Our target is a neomenthol dehydrogenase-like protein from rosids, specifically of the (+)-neomenthol type, or possibly one domain of it: MGETAKRYAVVTGANKGIGFEIVKQLASAGIKVVLTARDEKRGLHALQTLKTYGLSDFVAFHQLDVADDASVASLADFVKSQFGKLDILV

We start from this antibody Fv, with VH and VL each numbered sequentially: VH: QVQLVQSGAEVKKPGSSVKVSCKASGGTFKYYAISWVRQAPGQGLEYLGEVIMTYGVTNYNKKFKGRVTITADKSTSTAYMELSSLRSEDTAVYYCARSDITLISISYNGPYWGQGTMVTVSS VL: DVVMTQSPLSLPVTLGQPASISCRSSQSLLGSNGDNSLNWFQQRPGQSPRRLIYKASNRASGVPDRFSGSGSGTDFTLKISRVEAEDVGVYYCMQDKFLPLTFGQGTKLEIK

Predicted starting complex, target first:
């Protein structure tokens, strides 16, 4: 399936609270979102919750610790490889 | 190859509990969910809930609120479903089903079904 | 919850003739990548469900090519081009876009 111009977002600290609500809003608007959290368990829980809204196929999880340069670099590589660009950073 | 083997048939009295096991083997995906689905005699299929095996993350069908508990033992690749306060209408074949999960987005690939476990609730 | 509605619920068919089963969902099953999260299962008498079709139109491994799926969004169809005796059983659609997972009521296919 050919892709049209889509918007891509990364949301930091997104497994709960305001970040999670931003993920829901962006995904509901058709924007592909990387949901970040410090660990996989929190990320998977957040993704499963998004599935109850039917939004999980707009959202991917990637680990992020903003204080860890290797973690930040890993996320940057992921975004480049999966999306090729980034339109929104929260 | 993915394979799911469930524990054997059970006969239970009303008011008791049953715990059914589902051992997963094969497959190459790091993350997968084990879902539990039941089928009363002559009737259709009904989702009870699921567990994501790696971390024990669960989701339950609200229709079974408070009666279903699903757990995971990562070391043995075994999921368990416990149904409490049994009634005669809980008589059914209970199936586990495995859906593989990709990290890029949580989308299910499967399911592969277990052989089923007959649970009979009678006095 | 997403309601899945199958039609017909009972489907008597003459051997060798085509069969068609409809499934409608109360919510769109179309995903971000153009895939539909709609599955078809066959349950032969006394057996576990067997996957026939995934993502609305893809045949699972080992499924004869007389089975095909089509549709998008909220309307889906399972077709059997020529019914064989081994096709007797109950057919279910299931959506896996939303939790809880939900199933159609089942369509009992019989040879008349």
């Amino acid at each position: 399936m050919g892709e049209t111009a889509k918007r891509y977002a990364v949301v930091t600290g997104a497994n709960k609270g305001i970040g999670f609500e931003i993920v829901k809003q962006l995904a509901s608007a058709g924007i592909k979102v990387v949901l970040t959290a410090r660990d996989e368990k929190r990320g998977l829980h957040a993704l499963q919750t998004l599935k109850t809204y039917g939004l999980s196929d707009f959202v991917a999880f990637h680990q992020l610790d903003v204080a860890d340069d290797a973690s930040v670099a890993s996320l940057a590589d992921f975004v480049k490889s999966q999306f090729g660009k980034l339109d929104i950073l929260v | 190859q993915v394979q799911l083997v469930q524990s054997g048939a059970e006969v239970k009295k009303p008011g008791s509990s049953v715990k059914v096991s589902c051992k997963a083997s094969g497959g190459t995906f790091k993350y997968y969910a084990i879902s539990w689905v039941r089928q009363a005699p002559g009737q259709g299929l009904e989702y009870l809930g699921e567990v994501i095996m790696t971390y024990g993350v669960t989701n339950y069908n609200k229709k079974f609120k408070g009666r279903v508990t699903i757990t995971a033992d990562k070391s043995t690749s075994t999921a368990y479903m416990e149904l409490s306060s049994l009634r005669s209408e809980d008589t059914a074949v209970y199936y586990c089903a495995r859906s593989d999960i990709t990290l890029i987005s949580i989308s299910y690939n499967g399911p592969y079904w277990g052989q089923g476990t007959m649970v009979t609730v009678s006095s | 919850d997403v309601v899945m509605t199958q039609s017909p619920l009972s489907l008597p068919v003459t051997l060798g003739q085509p069969a068609s089963i409809s499934c409608r969902s109360s919510q769109s099953l179309l995903g971000s990548n153009g895939d539909n999260s709609l599955n078809w299962f066959q349950q032969r008498p006394g057996q576990s469900p067997r996957r026939l079709i995934y993502k609305a139109s893809n045949r699972a491994s080992g499924v004869p090519d007389r089975f095909s799926g089509s549709g998008s969004g909220t309307d889906f169809t399972l077709k059997i081009s020529r019914v064989e005796a081994e096709d007797v059983g109950v057919y279910y659609c299931m959506q896996d876009k939303f939790l809880p997972l939900t199933f159609g009521q089942g369509t009992k296919l019989e040879i008349k």

Every structure and binding outcome here is a prediction, with no experimental measurement behind it.

The first round is VH Y31F/Y55I, which greatly weakens predicted binding to the target. In the starting design, both tyrosines hydrogen-bond to target Glu40 and lie against Glu40 and Leu44 on a helix, with VH Tyr55 also reaching target Lys41. Neither new side chain has a hydroxyl, so lost hydrogen bonds are a plausible cause. But the variant cannot be placed reliably on the target, and we cannot separate the two substitutions. The starting design remains our parent, meaning the best design so far.

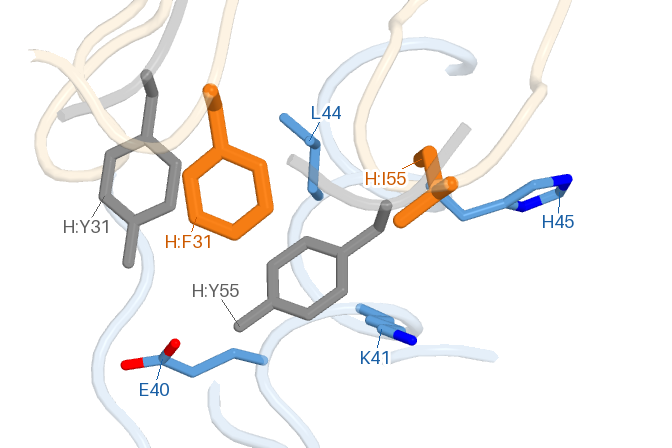
VH Y31F/Y55I beside target Glu40, Lys41, Leu44 and His45, with old side chains gray, new ones orange and target residues blue. Throughout, dashed lines are the polar contacts of just the one model drawn; the text counts only contacts that most of the models share.

Now VL N36S versus the parent: the variant is predicted to bind tighter. Neither asparagine nor serine keeps a steady hold on the target from this CDR-L1 position. What appears is elsewhere, a hydrogen bond between the backbones of VH Leu103 and target Phe61, a strand residue. Perhaps the smaller side chain lets the loops settle differently, though the contacts don't show how. We carry N36S forward.

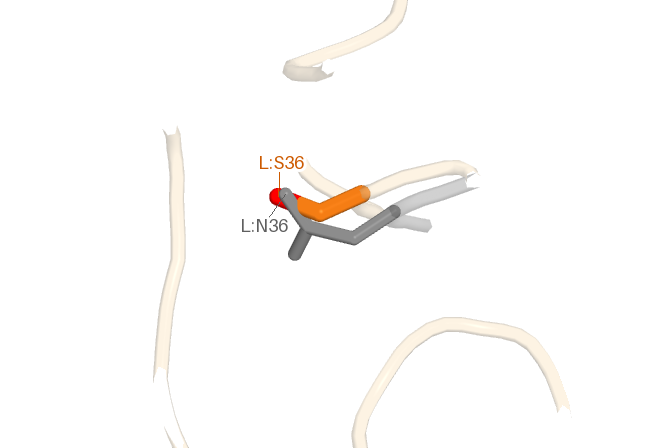
VL N36S, with no target residue near enough to draw.

Against the target, VL S32P makes for a worse predicted binder. VL Ser32, in CDR-L1, uses its backbone to hydrogen-bond with target Lys6 and Asp57, and also bonds to the backbone of Asp57. Proline rests against target Lys32, Asp57 and Phe58 but makes none of those bonds. It has no backbone NH to donate, which probably matters beside an aspartate. We keep the serine.

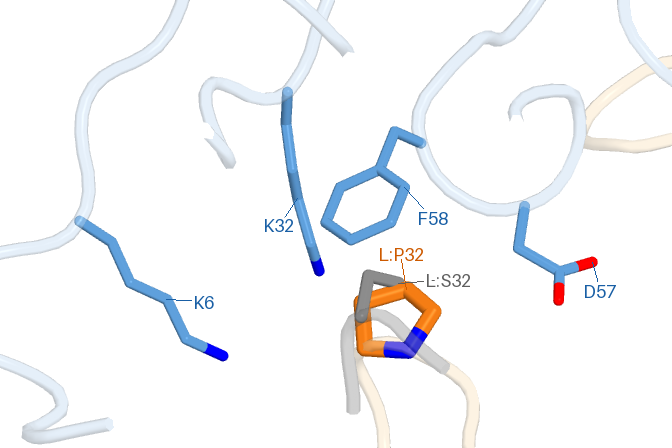
VL S32P among target Lys6, Lys32, Asp57 and Phe58.

In the VH Y55A/VL L99I variant, modelled recognition of the target is far poorer than in the parent. Alanine removes the ring and hydroxyl that engaged target Glu40, Lys41 and Leu44. Isoleucine moves a branch closer to the backbone in CDR-L3, where VL Leu99 bonds to the main chain of target Lys51 and touches Lys51 and Thr52. No trustworthy arrangement of the complex emerges. Suspicion falls on losing VH Tyr55 again, but it has not been changed alone.

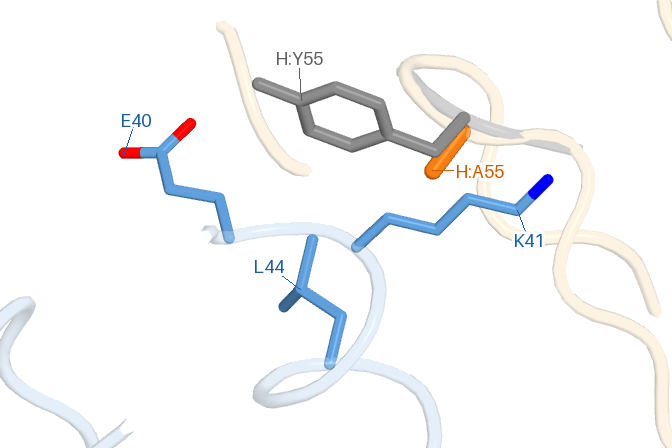
VH Y55A, with the variant superimposed on the parent's complex, beside target Glu40, Lys41 and Leu44.

Relative to the parent, VL N33E makes the computed interaction stronger. The asparagine, in CDR-L1, only grazes target Lys6. Glutamate is longer and negatively charged, and it forms salt bridges with both Lys6 and Lys32 of the target. There are shifts in CDR-H3 too, where VH Leu103 meets target Leu44 and VH Ile104 leaves target Phe78, but charge pairing is the most direct explanation. N33E joins N36S in the parent.

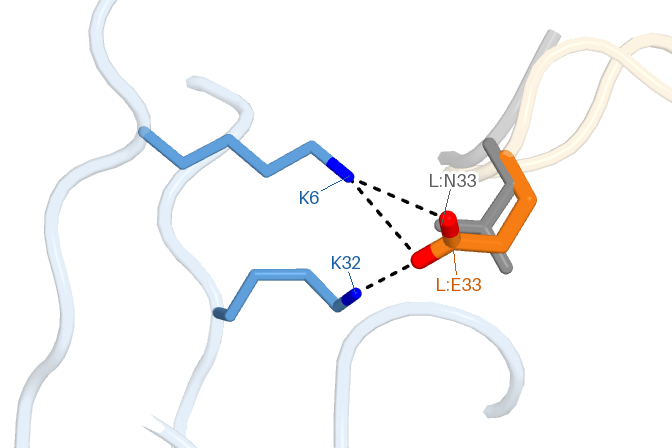
VL N33E with target Lys6 and Lys32.

Over in CDR-H2, VH I52E weakens predicted binding. The isoleucine sits against target Gln48, whereas the glutamate lies against target Leu44 and finds no salt bridge. Compare that with the previous round: a carboxylate is costly to pull out of water, and here it seems to get nothing in return. The parent stands.

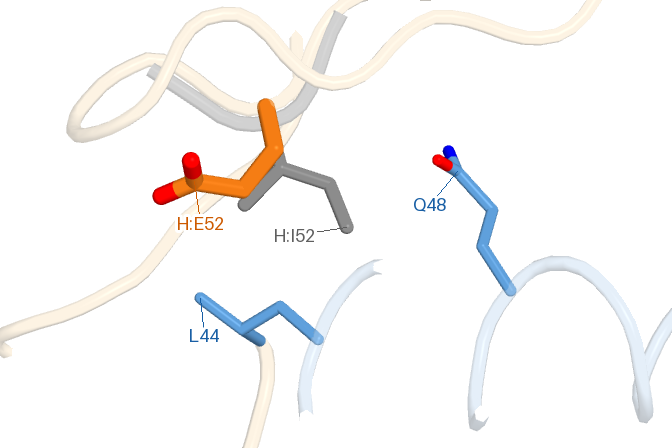
VH I52E with target Leu44 and Gln48.

Next, VH S105H/VL S32R versus the parent: the variant is expected to bind more weakly. In CDR-H3, VH Ser105 hydrogen-bonds to the backbone of target Asp57, while histidine merely leans on that residue. The arginine keeps its own backbone bond to target Asp57, but loses the serine's bond to that residue's main chain and brings a positive charge close to target Lys32. The bridge from VL Glu33 to target Lys6 goes as well. Either substitution could be responsible, and we keep neither.

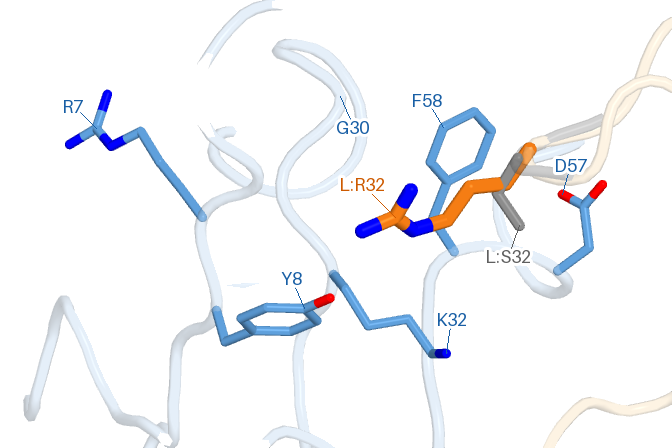
VL S32R among target Arg7, Tyr8, Gly30, Lys32, Asp57 and Phe58.

VL F98V makes for a worse binder in the prediction. The phenylalanine extends from CDR-L3 to lie on target Tyr53 and Gly54, while valine only brushes target Lys51, Thr52 and Gly54. Its neighbor VL Lys97 picks up polar contacts with target Gly54 and Asp57, but these apparently cannot replace the broad surface of the ring. Phenylalanine stays.

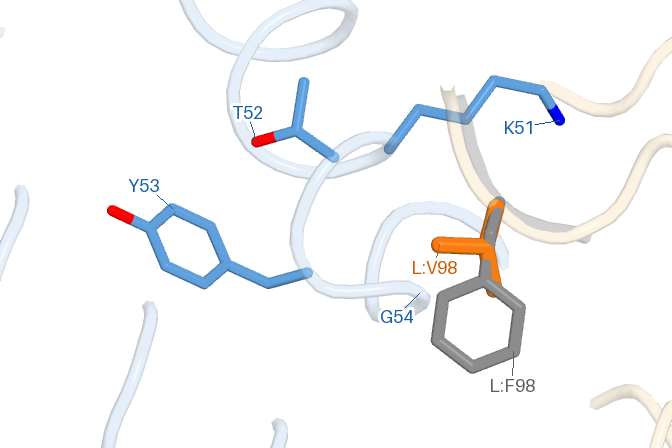
VL F98V beside target Lys51, Thr52, Tyr53 and Gly54.

In the VL S32A variant, predicted recognition is about equal to the parent's. Alanine gives up the hydroxyl and the bond to the main chain of target Asp57, yet keeps its own backbone bond to Asp57 and its contact with target Phe58. Set beside proline, this suggests that the backbone matters more here than the hydroxyl, although new bonds from VL Lys97 to target Gly54 and Asp57 may compensate. The parent keeps its serine.

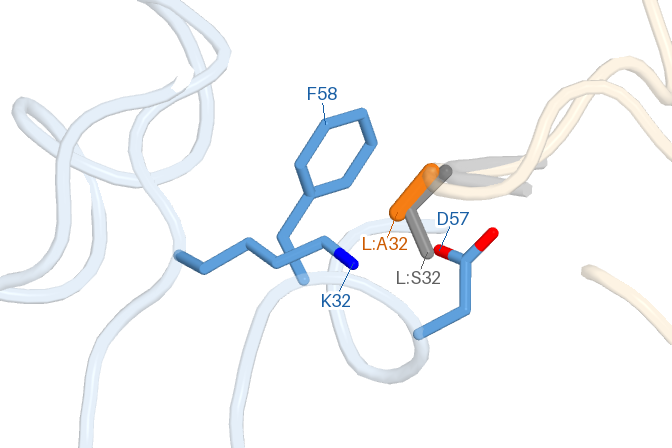
VL S32A with target Lys32, Asp57 and Phe58.

Relative to the parent, VH Y108D makes the modelled interaction much weaker. This CDR-H3 tyrosine rests on target Lys51. You might expect aspartate to pair with that lysine, but it makes no lasting contact with the target. It may simply be too short, and the ring may also help support the loop, since the lost contact alone seems modest for so large a drop. We retain the tyrosine.

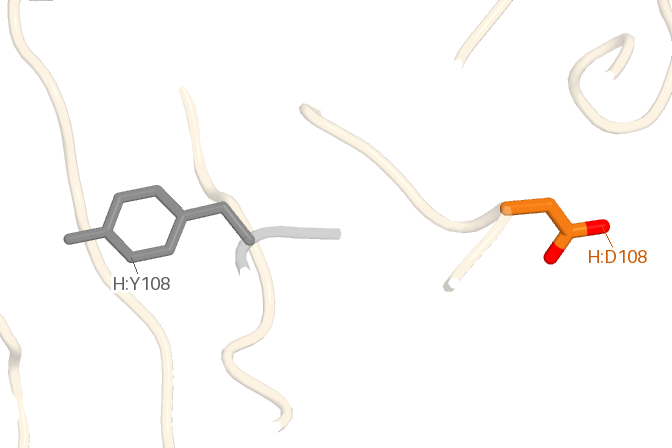
VH Y108D, with the parent superimposed on the variant's complex and no target residue near enough to draw.

Then VH N59H/VL L99S versus the parent: predicted binding is weaker. In CDR-H2, histidine touches target Gln48 just as asparagine did. Serine preserves the leucine's backbone bond to target Lys51 and its contacts with Lys51 and Thr52. So the contacts don't explain this result, and both substitutions are left behind.

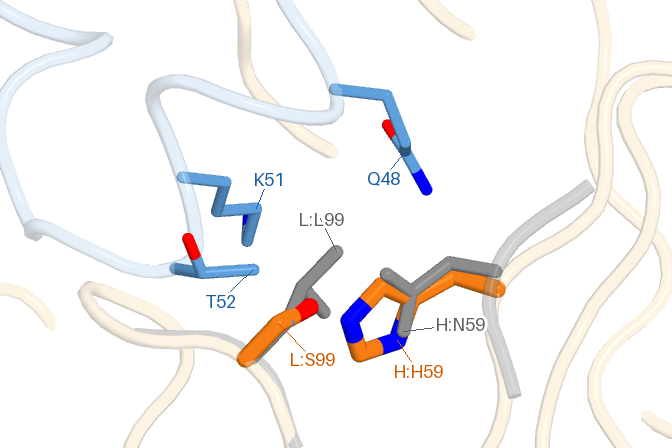
VH N59H/VL L99S with target Gln48, Lys51 and Thr52.

VL K97R leaves computed binding essentially unchanged. Both long, positive side chains lie against Gly54, in a target loop, and arginine adds a hydrogen bond to its backbone. That bond may be worth little more than the bond to water it would replace. We stay with lysine.

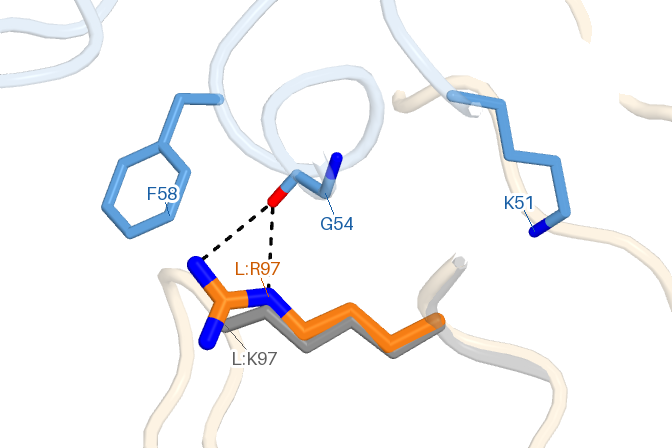
VL K97R near target Lys51, Gly54 and Phe58.

Against the target, VH E50S/V57I makes for a better predicted binder. Both positions are in CDR-H2. Serine gives up the glutamate's hydrogen bond to target Gln48, while isoleucine keeps the valine's contact with target His45 and extends to Leu44. CDR-H3 also engages more fully: VH Leu103 settles on target Phe61, VH Ile104 meets target Ala60, and the backbone of VH Ile106 bonds to target Lys51. Added nonpolar contact could be the reason, or removal of a charge with no opposite partner on the target, or both. The pair enters the parent together.

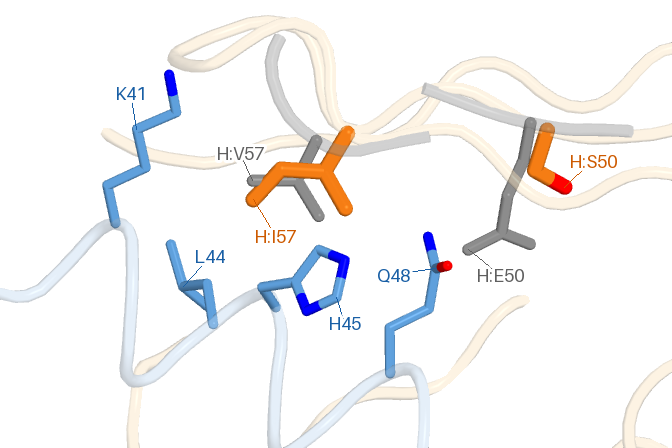
VH E50S/V57I beside target Lys41, Leu44, His45 and Gln48.

In the VH L103D/I104V variant, modelled recognition is poorer than in this new parent. The leucine lies against target Leu44 and Phe61 and pairs with the Phe61 backbone, and aspartate holds on to none of that. Valine still touches target Ala60 but no longer reaches Phe78, and the bond from VH Ile106 to target Lys51 disappears. This hydrophobic patch seems to prefer larger nonpolar side chains, though we cannot divide the blame. Neither change is kept.

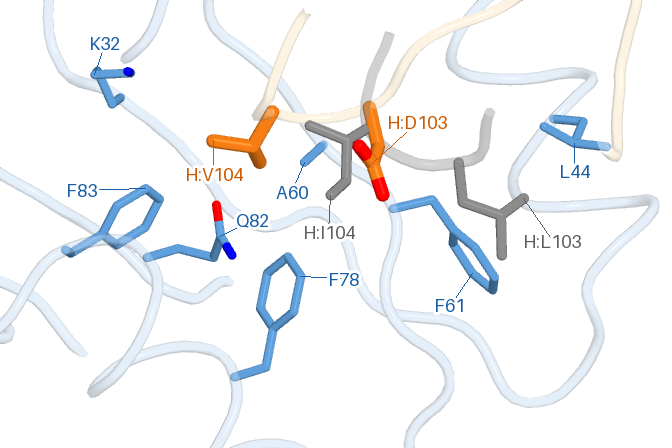
VH L103D/I104V among target Lys32, Leu44, Ala60, Phe61, Phe78, Gln82 and Phe83.

Relative to the parent, VH A33V makes the predicted interaction neither clearly stronger nor weaker. Neither residue engages the target steadily from this CDR-H1 position. Elsewhere, the backbone of VH Thr58 gains a bond to target Gln48, and VH Ile104 slips off target Ala60. There seems to be room for valine but no benefit, so alanine remains.

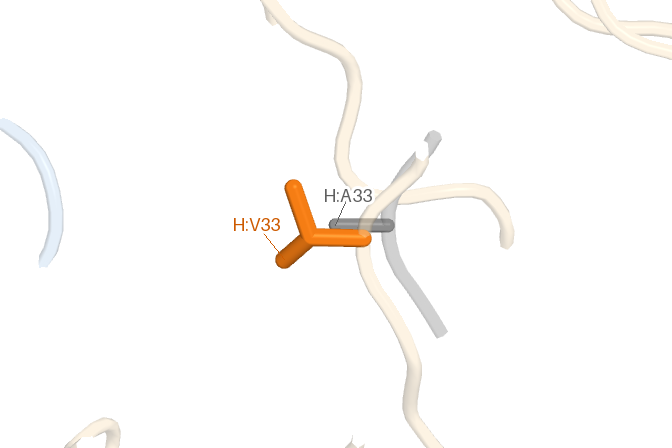
VH A33V, with no target residue within drawing distance.

Also in CDR-H1, VH K30N leaves expected binding about where it was. The lysine forms a salt bridge with target Glu40, and asparagine loses touch with the target. Perhaps the bridge is exposed to water and adds little while the tyrosines already engage that glutamate. The parent is unchanged.

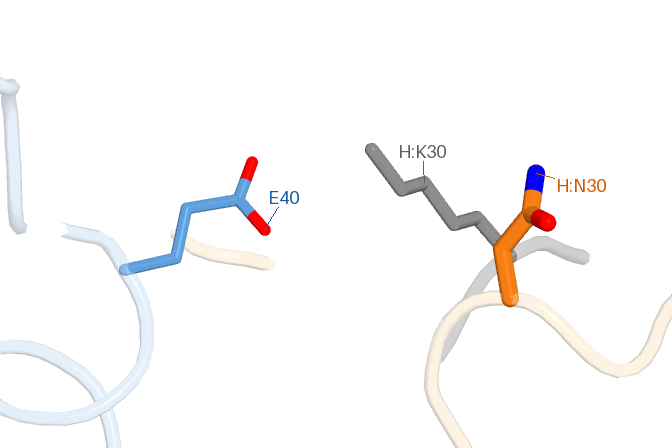
VH K30N with target Glu40.

Now VH Y108Q/VL L99W versus the parent: the variant is predicted to bind far more weakly. In this parent, VH Tyr108 hydrogen-bonds to target Gln48, whereas glutamine finds no stable partner. Nearby, VH Ile104 loses target Ala60, and VH Ile106 loses target Leu47 and Lys51. Tryptophan keeps the leucine's contacts and even adds a bond to the backbone of target Gln48. Together with Y108D, that points toward the missing tyrosine, though the bulk of tryptophan could also disturb CDR-H3. We take neither forward.

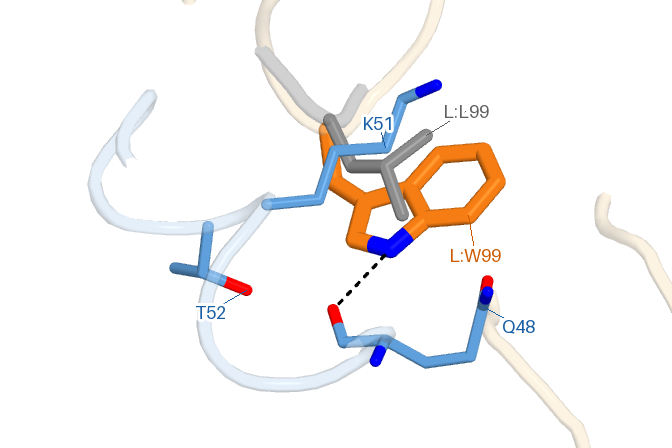
VL L99W beside target Gln48, Lys51 and Thr52.

VL K97L makes for a practically unchanged binder in the prediction. Leucine rests on target Gly54 as lysine and arginine did, so a positive charge appears unnecessary at this CDR-L3 position. The parent keeps lysine.

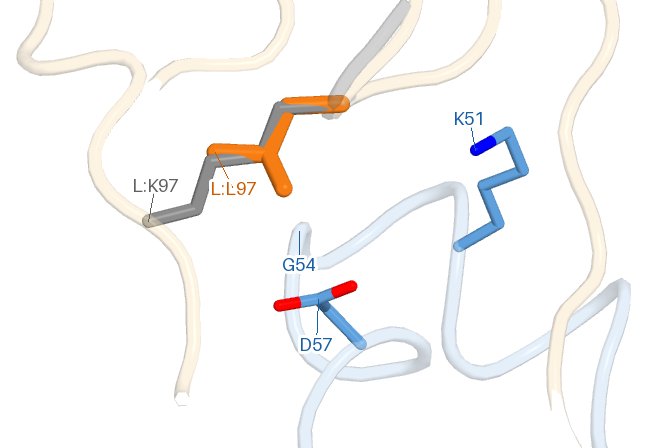
VL K97L near target Lys51, Gly54 and Asp57.

The best design of the series therefore carries VH E50S/V57I and VL N33E/N36S. It is predicted to bind far better than the starting design, with moderate confidence in the modelled interface.

Here is its sequence: VH: QVQLVQSGAEVKKPGSSVKVSCKASGGTFKYYAISWVRQAPGQGLEYLGSVIMTYGITNYNKKFKGRVTITADKSTSTAYMELSSLRSEDTAVYYCARSDITLISISYNGPYWGQGTMVTVSS VL: DVVMTQSPLSLPVTLGQPASISCRSSQSLLGSEGDSSLNWFQQRPGQSPRRLIYKASNRASGVPDRFSGSGSGTDFTLKISRVEAEDVGVYYCMQDKFLPLTFGQGTKLEIK

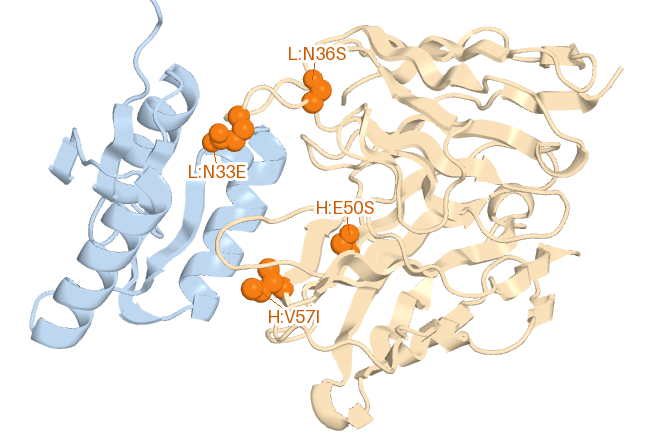
The whole final complex, with the target pale blue, the binder pale orange and side chains that differ from the start shown as orange spheres.

So what does this target want? Along its helix from Glu40 to Lys51, the predictions favor tyrosines at VH 31, 55 and 108, although only VH Tyr108 was tested alone. They favor isoleucine over glutamate at VH 52, and VH Ser50 together with VH Ile57. For the hydrophobic patch around target Ala60, Phe61 and Phe78, they favor the nonpolar pair VH Leu103 and Ile104.

On VL, they favor glutamate at 33 facing target Lys6 and Lys32, a small residue with a free backbone NH at 32, serine at 36, and an aromatic ring at 98 against target Tyr53 and Gly54. Leucine is the safest choice at VL 99, though its replacements all came with a second substitution. VH 30, VH 33 and VL 97 tolerate the changes tried.

The predictions argue against stripping away those aromatic side chains, putting acids against nonpolar surface, and placing proline, or probably a positive charge, at VL 32.